# Fitting an antibody Fv to a bacterial helix-turn-helix protein

How does an antibody hold a small surface where acidic side chains lie among hydrophobic ones? Charged groups give up water reluctantly unless they find partners, while nonpolar groups need a close fit. The target posing this problem is a bacterial HTH IS408-type domain-containing protein, or possibly one domain of it. All structures and outcomes here are computed, and none is measured.

Target sequence: MAKKKKRTAMRKIREILRLHFDSKSSNRQIADALQMSKTNVYNSLSRFKESELTWPIPEDMPDTELQEGI

Starting Fv: VH: QVQLVQSGAEVKKPGASVKVSCKASGYTFTDRVISWVRQAPGQGLEWMGWINPLYGITSYNQKLQGRVTMTTDTSTSTAYMELRSLRSDDTAVYYCARNRGPSPFDLGYWGQGTLVTVSS VL: DIVMTQSPDSLAVSLGERATINCKSSQSLVRGSNGVNGLTWYQQKPGQPPKLLIYWASRRASGVPDRFSGSGSGTDFTLTISSLQAEDVAVYYCQSYRNYQSTFGQGTKLEIK

A model of the two together, with the target as the first chain:
Amino acid sequence: MAKKKKRTAMRKIREILRLHFDSKSSNRQIADALQMSKTNVYNSLSRFKESELTWPIPEDMPDTELQEGI
Amino acid sequence: QVQLVQSGAEVKKPGASVKVSCKASGYTFTDRVISWVRQAPGQGLEWMGWINPLYGITSYNQKLQGRVTMTTDTSTSTAYMELRSLRSDDTAVYYCARNRGPSPFDLGYWGQGTLVTVSS
Amino acid sequence: DIVMTQSPDSLAVSLGERATINCKSSQSLVRGSNGVNGLTWYQQKPGQPPKLLIYWASRRASGVPDRFSGSGSGTDFTLTISSLQAEDVAVYYCQSYRNYQSTFGQGTKLEIK
Repeated sequence: MAKKKKRTAMRKIREILRLHFDSKSSNRQIADALQMSKTNVYNSLSRFKESELTWPIPEDMPDTELQEGI
Repeated sequence: QVQLVQSGAEVKKPGASVKVSCKASGYTFTDRVISWVRQAPGQGLEWMGWINPLYGITSYNQKLQGRVTMTTDTSTSTAYMELRSLRSDDTAVYYCARNRGPSPFDLGYWGQGTLVTVSS
Repeated sequence: DIVMTQSPDSLAVSLGERATINCKSSQSLVRGSNGVNGLTWYQQKPGQPPKLLIYWASRRASGVPDRFSGSGSGTDFTLTISSLQAEDVAVYYCQSYRNYQSTFGQGTKLEIK
């Protein structure tokens, strides 16, 4: 359950970032839209901010590279 | 096919300003940060700052604070770097560069450079 | 304010031999939850812009020959050219990035002995 949920959250990282940066959605709105916990949304955004990566993430960037940099 | 083409060389007097342009092509301009790096003759590289064209957010080298402004025009896919209150030690080749990936510091694509000469 | 110090300032290495260039930062460059290092290596030949070699301390950029490798973590980093070629004569720079600020090392000039 926890491992499968973490893999699903990683696949959704691009959507969390898009909703946050492009749609300017709140953490609650993102959590509702993606059927995730508010804590998971917050943690995902915090990890991205700490990585010093920039949005937008290139469409051709492999998810493995994104995961490594976060 | 990513290209960054910079404006031509400039000769300036101390106290003047210079504005160097960097026209980008071969990608969606707002997808990447544009950084500016300069190199005085016979010297090393100096990071000047970056601009995120999507948000207009900038980060400047603190040593240049108050003298540098970076802007973009998304309608022409062009970045600009303006350096004010020029001094003779601002004589350098000025480069624009684009990051390869999502990090603003992995500068994979570079313009040809613009020589700015500040003659005393 | 991060200070980047390269060593040596210059070196001469025979063709086919190993060249080693060191870079030291005044602060740890580890960042993110996976512990990547915000350290980049560039090659610059006379009259040309710099060329990206290595990012995140050890990841080789596309099109960079296998003889180039990066290693290190935290504050101490190394660029290694395993078998020097004539075309590798250049100045090499490391670059730090942390807190959206960047600093280059002073450069290391590499020559053929």

H: and L: mark the binder's heavy and light chains, each numbered sequentially, and target residues carry no prefix. Each round mutates the best design so far, called the reference. The first reference is the starting Fv, which the model cannot place on the target with confidence.

## The binding loops and nearby framework

Round 1. Do H:Y55F in CDR-H2 and L:R31Y in CDR-L1 help or hurt?

Prediction: They hurt. One removes a tyrosine hydroxyl, and the other trades a positive charge for an aromatic ring. Neither design has a reliable pose, so contacts cannot explain the decline. The starting Fv remains the reference.

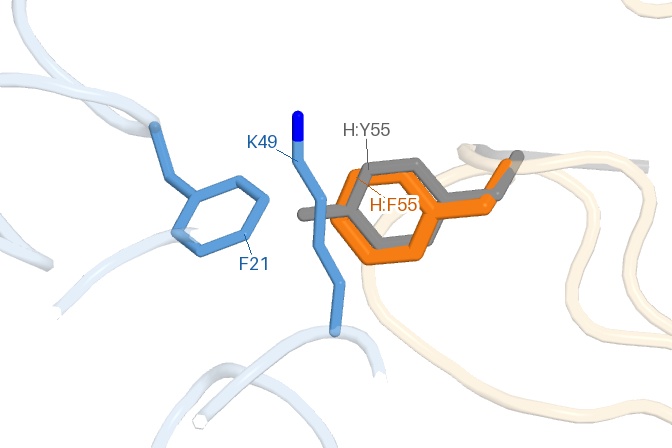
H:Y55F near target F21 and K49, with the old binder overlaid on the new pose; in close-ups, old side chains are gray, new ones orange and target residues blue. Dashes in these pictures mark polar contacts in a single prediction; the text counts only contacts that most of the models share.

Round 2. Would H:P102L and H:P104T, both in CDR-H3, loosen the binder's grip?

Prediction: Yes, binding should weaken. Replacing both prolines could make the loop more flexible, but the placement is too uncertain to confirm a cause. Both prolines stay.

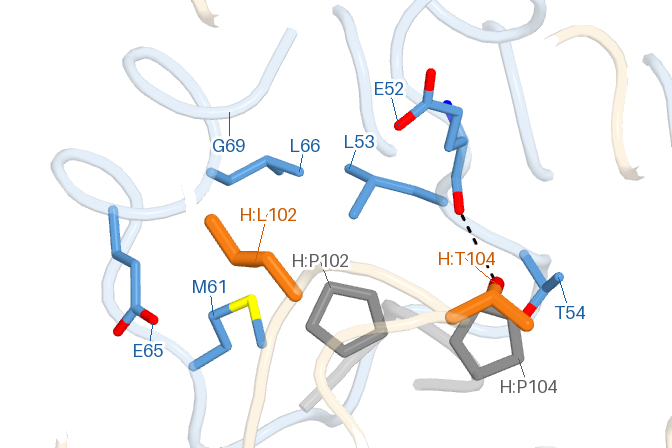
H:P102L and H:P104T with target E52, L53, T54, M61, E65, L66 and G69.

Round 3. How do L:G32Y and L:N34D, both in CDR-L1, affect recognition of the target?

Prediction: Recognition suffers. The loop gains a bulky ring and a negative charge, either of which might be awkward against an acidic surface. No trustworthy pose emerges to test that idea, and the pair is dropped.

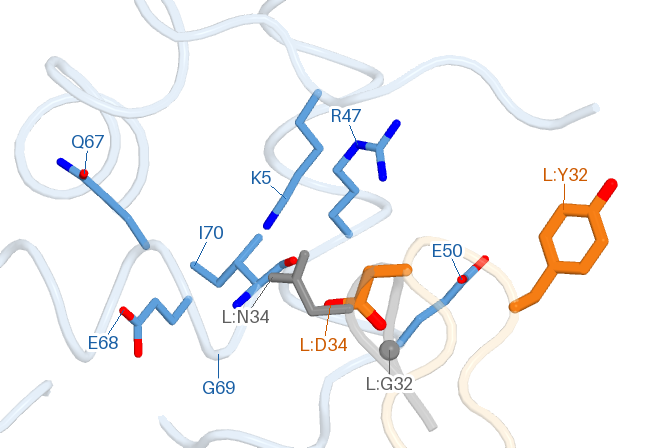
L:G32Y and L:N34D with target K5, R47, E50, Q67, E68, G69 and I70.

Round 4. Would you expect L:R31I, with the framework mutation L:Y55D, to help the binder engage?

Prediction: No, they should hinder engagement. Both make the binder more negative, which may suit this target poorly, although its position on the target remains unresolved. The reference is unchanged.

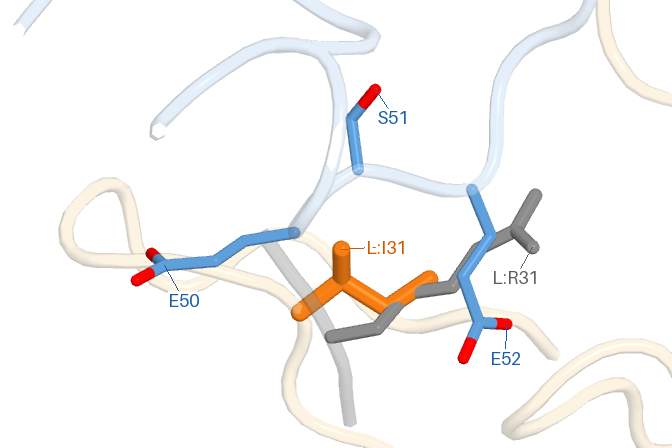
L:R31I beside target E50, S51 and E52.

Round 5. What is the verdict on L:R31I paired with L:R98F in CDR-L3?

Prediction: Detrimental. Hydrophobic side chains replace two arginines, again without a dependable pose. Lost positive charge is a plausible cause, but neither mutation is tested alone. Both arginines stay.

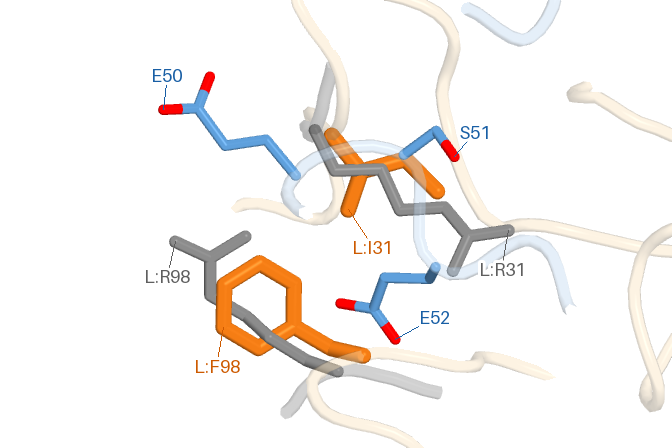
L:R31I and L:R98F with target E50, S51 and E52.

Round 6. Can you say whether H:P102Q and L:R31H hurt or help binding?

Prediction: They hurt. Glutamine makes CDR-H3 more polar, and histidine is mostly uncharged where arginine is positive. There are still no reliable contacts to interpret, and the starting Fv stands.

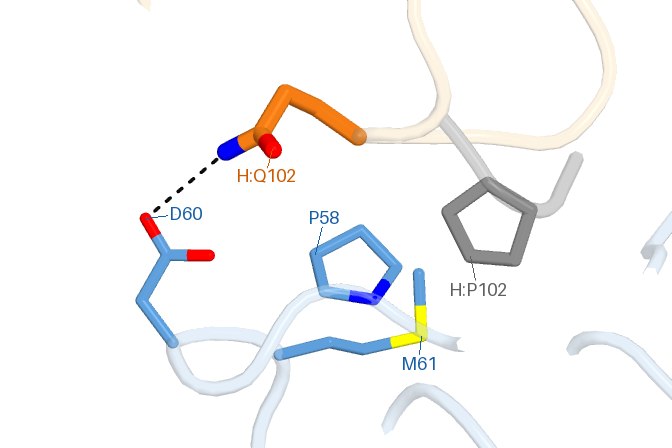
H:P102Q near target P58, D60 and M61, with the old binder overlaid on the new pose.

## CDR-H3 and its neighbouring loops

Round 7. Do H:P102A in CDR-H3 and L:S33R in CDR-L1 help or hurt?

Prediction: They help, and a confident pose appears. H:A102 rests against target L53 and M61, and its backbone hydrogen-bonds to target T54. Unlike proline, alanine has a backbone NH to donate, which may favor this arrangement.

L:R33 forms a salt bridge with target E50, lies against R47 and makes a backbone hydrogen bond with I70. Arginine offers reach and charge that serine lacks. Either mutation could drive the gain, and both enter the new reference.

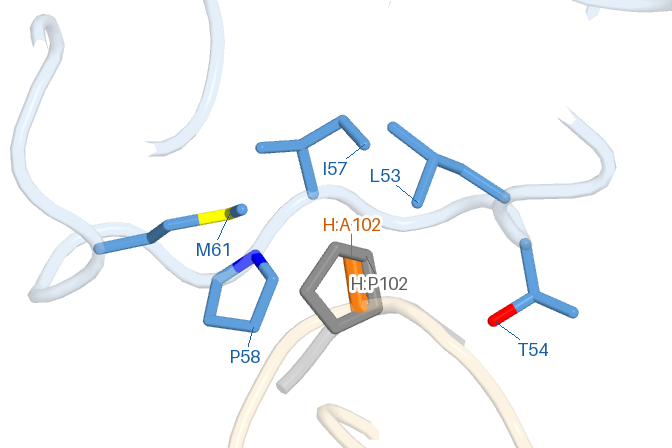
H:P102A with target L53, T54, I57, P58 and M61.

Round 8. Would H:D31E in CDR-H1 and L:W56Q in CDR-L2 weaken the grip?

Prediction: Yes, binding should weaken, and the pose becomes uncertain. In the reference, H:D31 only grazes target P56 and P58, whereas L:W56 lies against target E65, E68 and G69. Glutamine cannot supply tryptophan's broad, flat face, making that the likelier cause, though the longer acid at H:31 may contribute. Neither is kept.

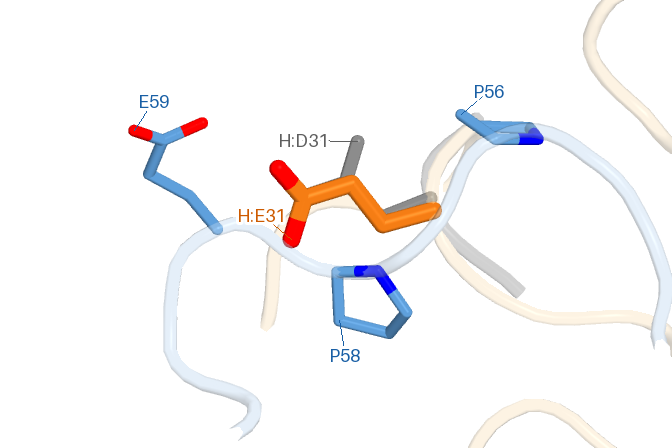
H:D31E with target P56, P58 and E59.

Round 9. What do H:G101L in CDR-H3 and L:G32D in CDR-L1 do to recognition?

Prediction: Recognition looks essentially the same. H:G101 has only slight contact with target P58, while the leucine packs against target M61. L:G32 has a backbone hydrogen bond with target E50, while the aspartate finds no stable partner.

Nearby, L:R33 loses its bond to target I70, and L:N34 switches from the backbone of target Q67 and E68 to that of G69. L:Y55 gains packing and a hydrogen bond with target E65. Gains and losses may cancel, and the round 7 design remains the reference.

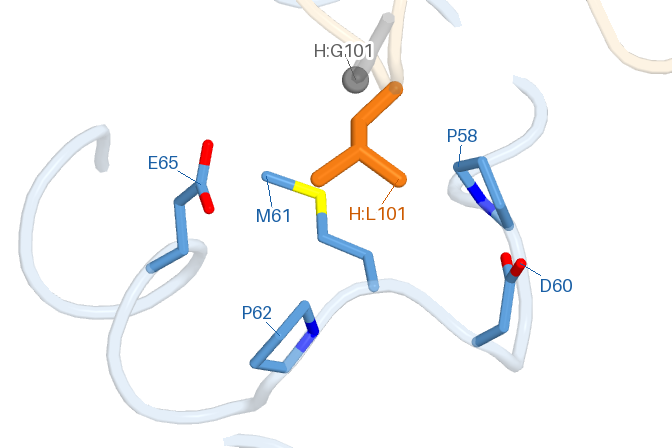
H:G101L with target P58, D60, M61, P62 and E65.

## The heavy-chain loops and CDR-L1

Round 10. Would you expect H:D31H and H:Y55H to help engagement?

Prediction: No, they should hinder it, and the model no longer settles on a pose. H:D31 contributes little contact, but H:Y55 packs against target W55 and hydrogen-bonds to both D22 and W55. The shorter histidine may fail to reach these partners in a design where the tyrosine serves them. The pair is discarded.

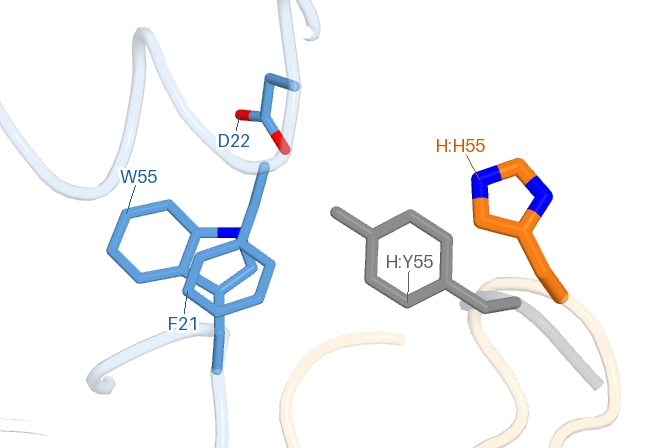
H:Y55H with target F21, D22 and W55, the variant overlaid on the earlier design's pose.

Round 11. What is the verdict on H:L54I in CDR-H2 together with H:A102L?

Prediction: Neutral. H:L54 packs against target P56, which isoleucine, branching closer to the backbone, only brushes. H:L102 keeps alanine's contacts with target L53 and M61 and extends to I57, E65 and L66, but the hydrogen bonding to T54 disappears.

There is evidently room for leucine in this model, though the extra packing may only offset what is lost. The reference stays.

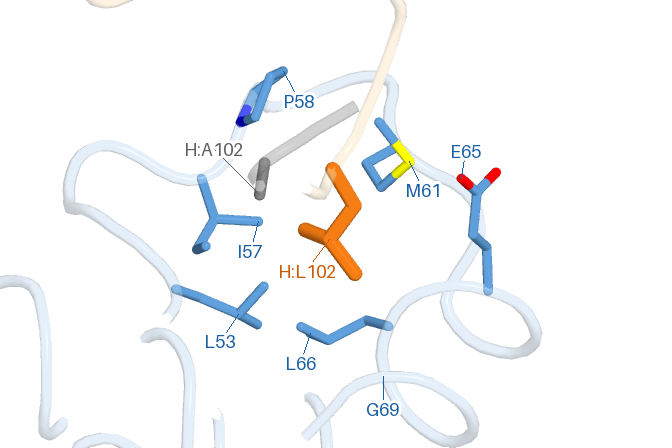
H:A102L with target L53, I57, P58, M61, E65, L66 and G69.

Round 12. Can you say whether H:A102E and L:G32R hurt or help?

Prediction: They hurt badly, leaving no credible pose. Glutamate puts a charge where alanine meets the hydrophobic target L53 and M61, and burying it would be costly. Arginine replaces the glycine whose backbone bonds to target E50, and may disturb that loop. Their effects cannot be separated, and neither is carried forward.

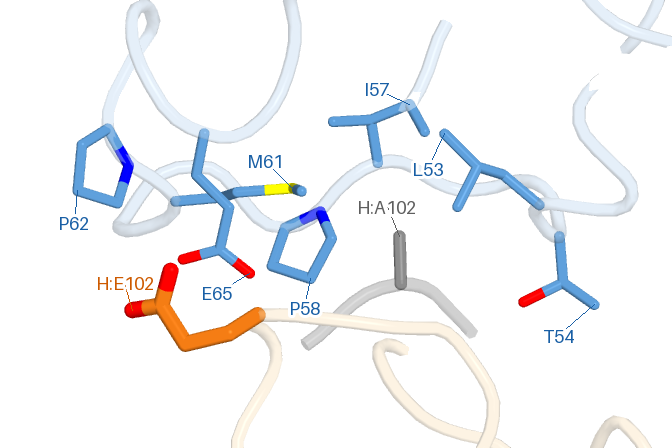
H:A102E with target L53, T54, I57, P58, M61, P62 and E65, the variant overlaid on the earlier design's pose.

Round 13. Do H:L54Y in CDR-H2 and H:S103D in CDR-H3 help or hurt?

Prediction: They help. H:Y54 keeps leucine's packing against target P56, adds packing against W55 and hydrogen-bonds to D22. A ring tipped with a hydroxyl suits a hydrophobic patch bordered by an acid.

H:D103, like the serine before it, hardly meets target L53, while L:R33 gains packing against target E50. The contacts point toward the tyrosine, although it is not tested alone. Both mutations join the reference.

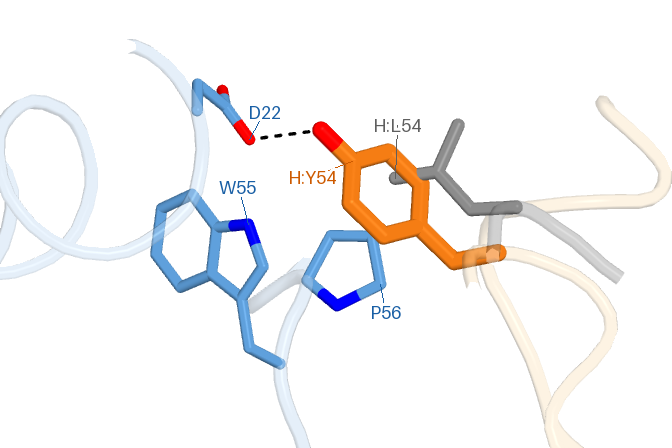
H:L54Y with target D22, W55 and P56.

Round 14. Would H:D31S and H:Y55N loosen the grip?

Prediction: No, they should improve it. Position H:31 skims target P56 and P58 before and after. H:Y55, now next to H:Y54, has only marginal contact with target W55, as does the asparagine replacing it.

These contacts do not explain the gain. Removing a negative charge may help, and H:Y54 may have made its neighbour dispensable, which would account for the contrast with round 10. This variant becomes the reference.

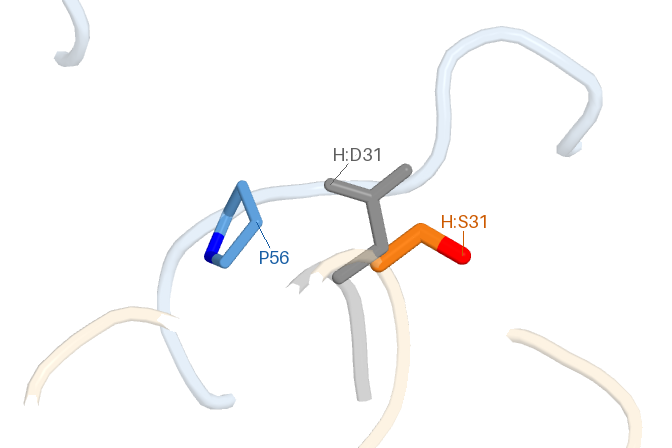
H:D31S beside target P56.

Round 15. How do H:S31N and L:G32L affect recognition?

Prediction: Recognition suffers greatly. H:N31 retains a faint contact with target P56 but loses that with P58. L:L32 lacks glycine's backbone bond to target E50 and has no lasting contact of its own.

L:R98 also loses its salt bridge with target E52, and L:R33 sits close to the like-charged target R47. L:N34 exchanges the backbone of target Q67 for that of G69, and H:D103 gains packing against target L53.

The E50 backbone bond also vanishes in round 9 without a net penalty, so the wider light-chain rearrangement may matter more. Both mutations are rejected.

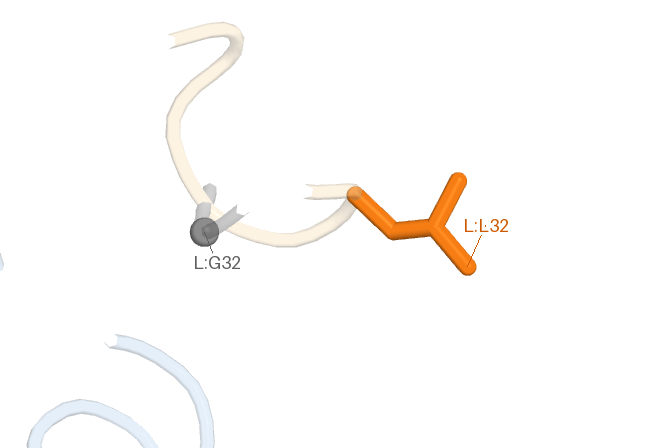
L:G32L, with the old binder overlaid on the new pose and no target residue close enough to be drawn.

## The whole interface

The best design comes from round 14 and carries H:D31S, H:L54Y, H:Y55N, H:P102A, H:S103D and L:S33R. It is predicted to bind far better than the starting Fv, with moderate confidence in the modelled interface.

Final Fv: VH: QVQLVQSGAEVKKPGASVKVSCKASGYTFTSRVISWVRQAPGQGLEWMGWINPYNGITSYNQKLQGRVTMTTDTSTSTAYMELRSLRSDDTAVYYCARNRGADPFDLGYWGQGTLVTVSS VL: DIVMTQSPDSLAVSLGERATINCKSSQSLVRGRNGVNGLTWYQQKPGQPPKLLIYWASRRASGVPDRFSGSGSGTDFTLTISSLQAEDVAVYYCQSYRNYQSTFGQGTKLEIK

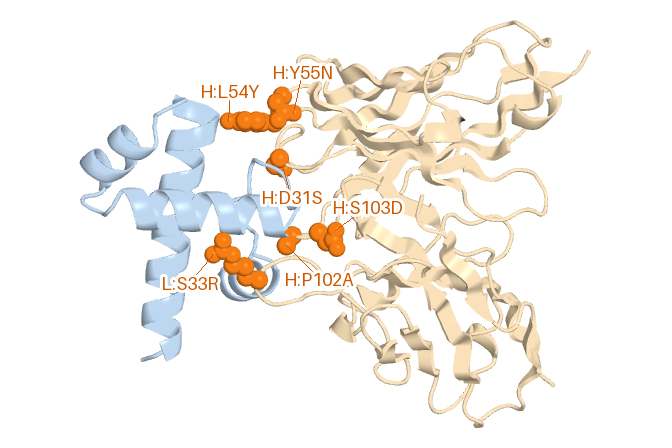
The whole final complex, with the target pale blue, the binder pale orange and side chains that differ from the start as orange spheres.

What does this target want from a binder? The predictions favor arginines facing its acids. L:R33 pairs with target E50, L:R98 with E52, L:R59 with E68, H:R100 with E65 and H:R32 with D60. L:R31 lies against target E52 and bonds to the backbone of S51.

They also favor aromatic faces: H:Y54 on target W55 and P56, within hydrogen-bonding reach of D22, and L:W56 on target E65, E68 and G69. Position H:102 suits a nonpolar side chain against target M61, with alanine sufficient, while H:P104 packs against target T54. Polar groups on H:N52, L:N34 and L:Y97 secure the target's backbone, and L:G32 is safest left as glycine.

The predictions disfavor stripping light-chain arginines, shrinking L:W56, placing a charge at H:102 and adding bulk at L:32. Each warning rests on paired mutations, so it is less certain for any one position alone.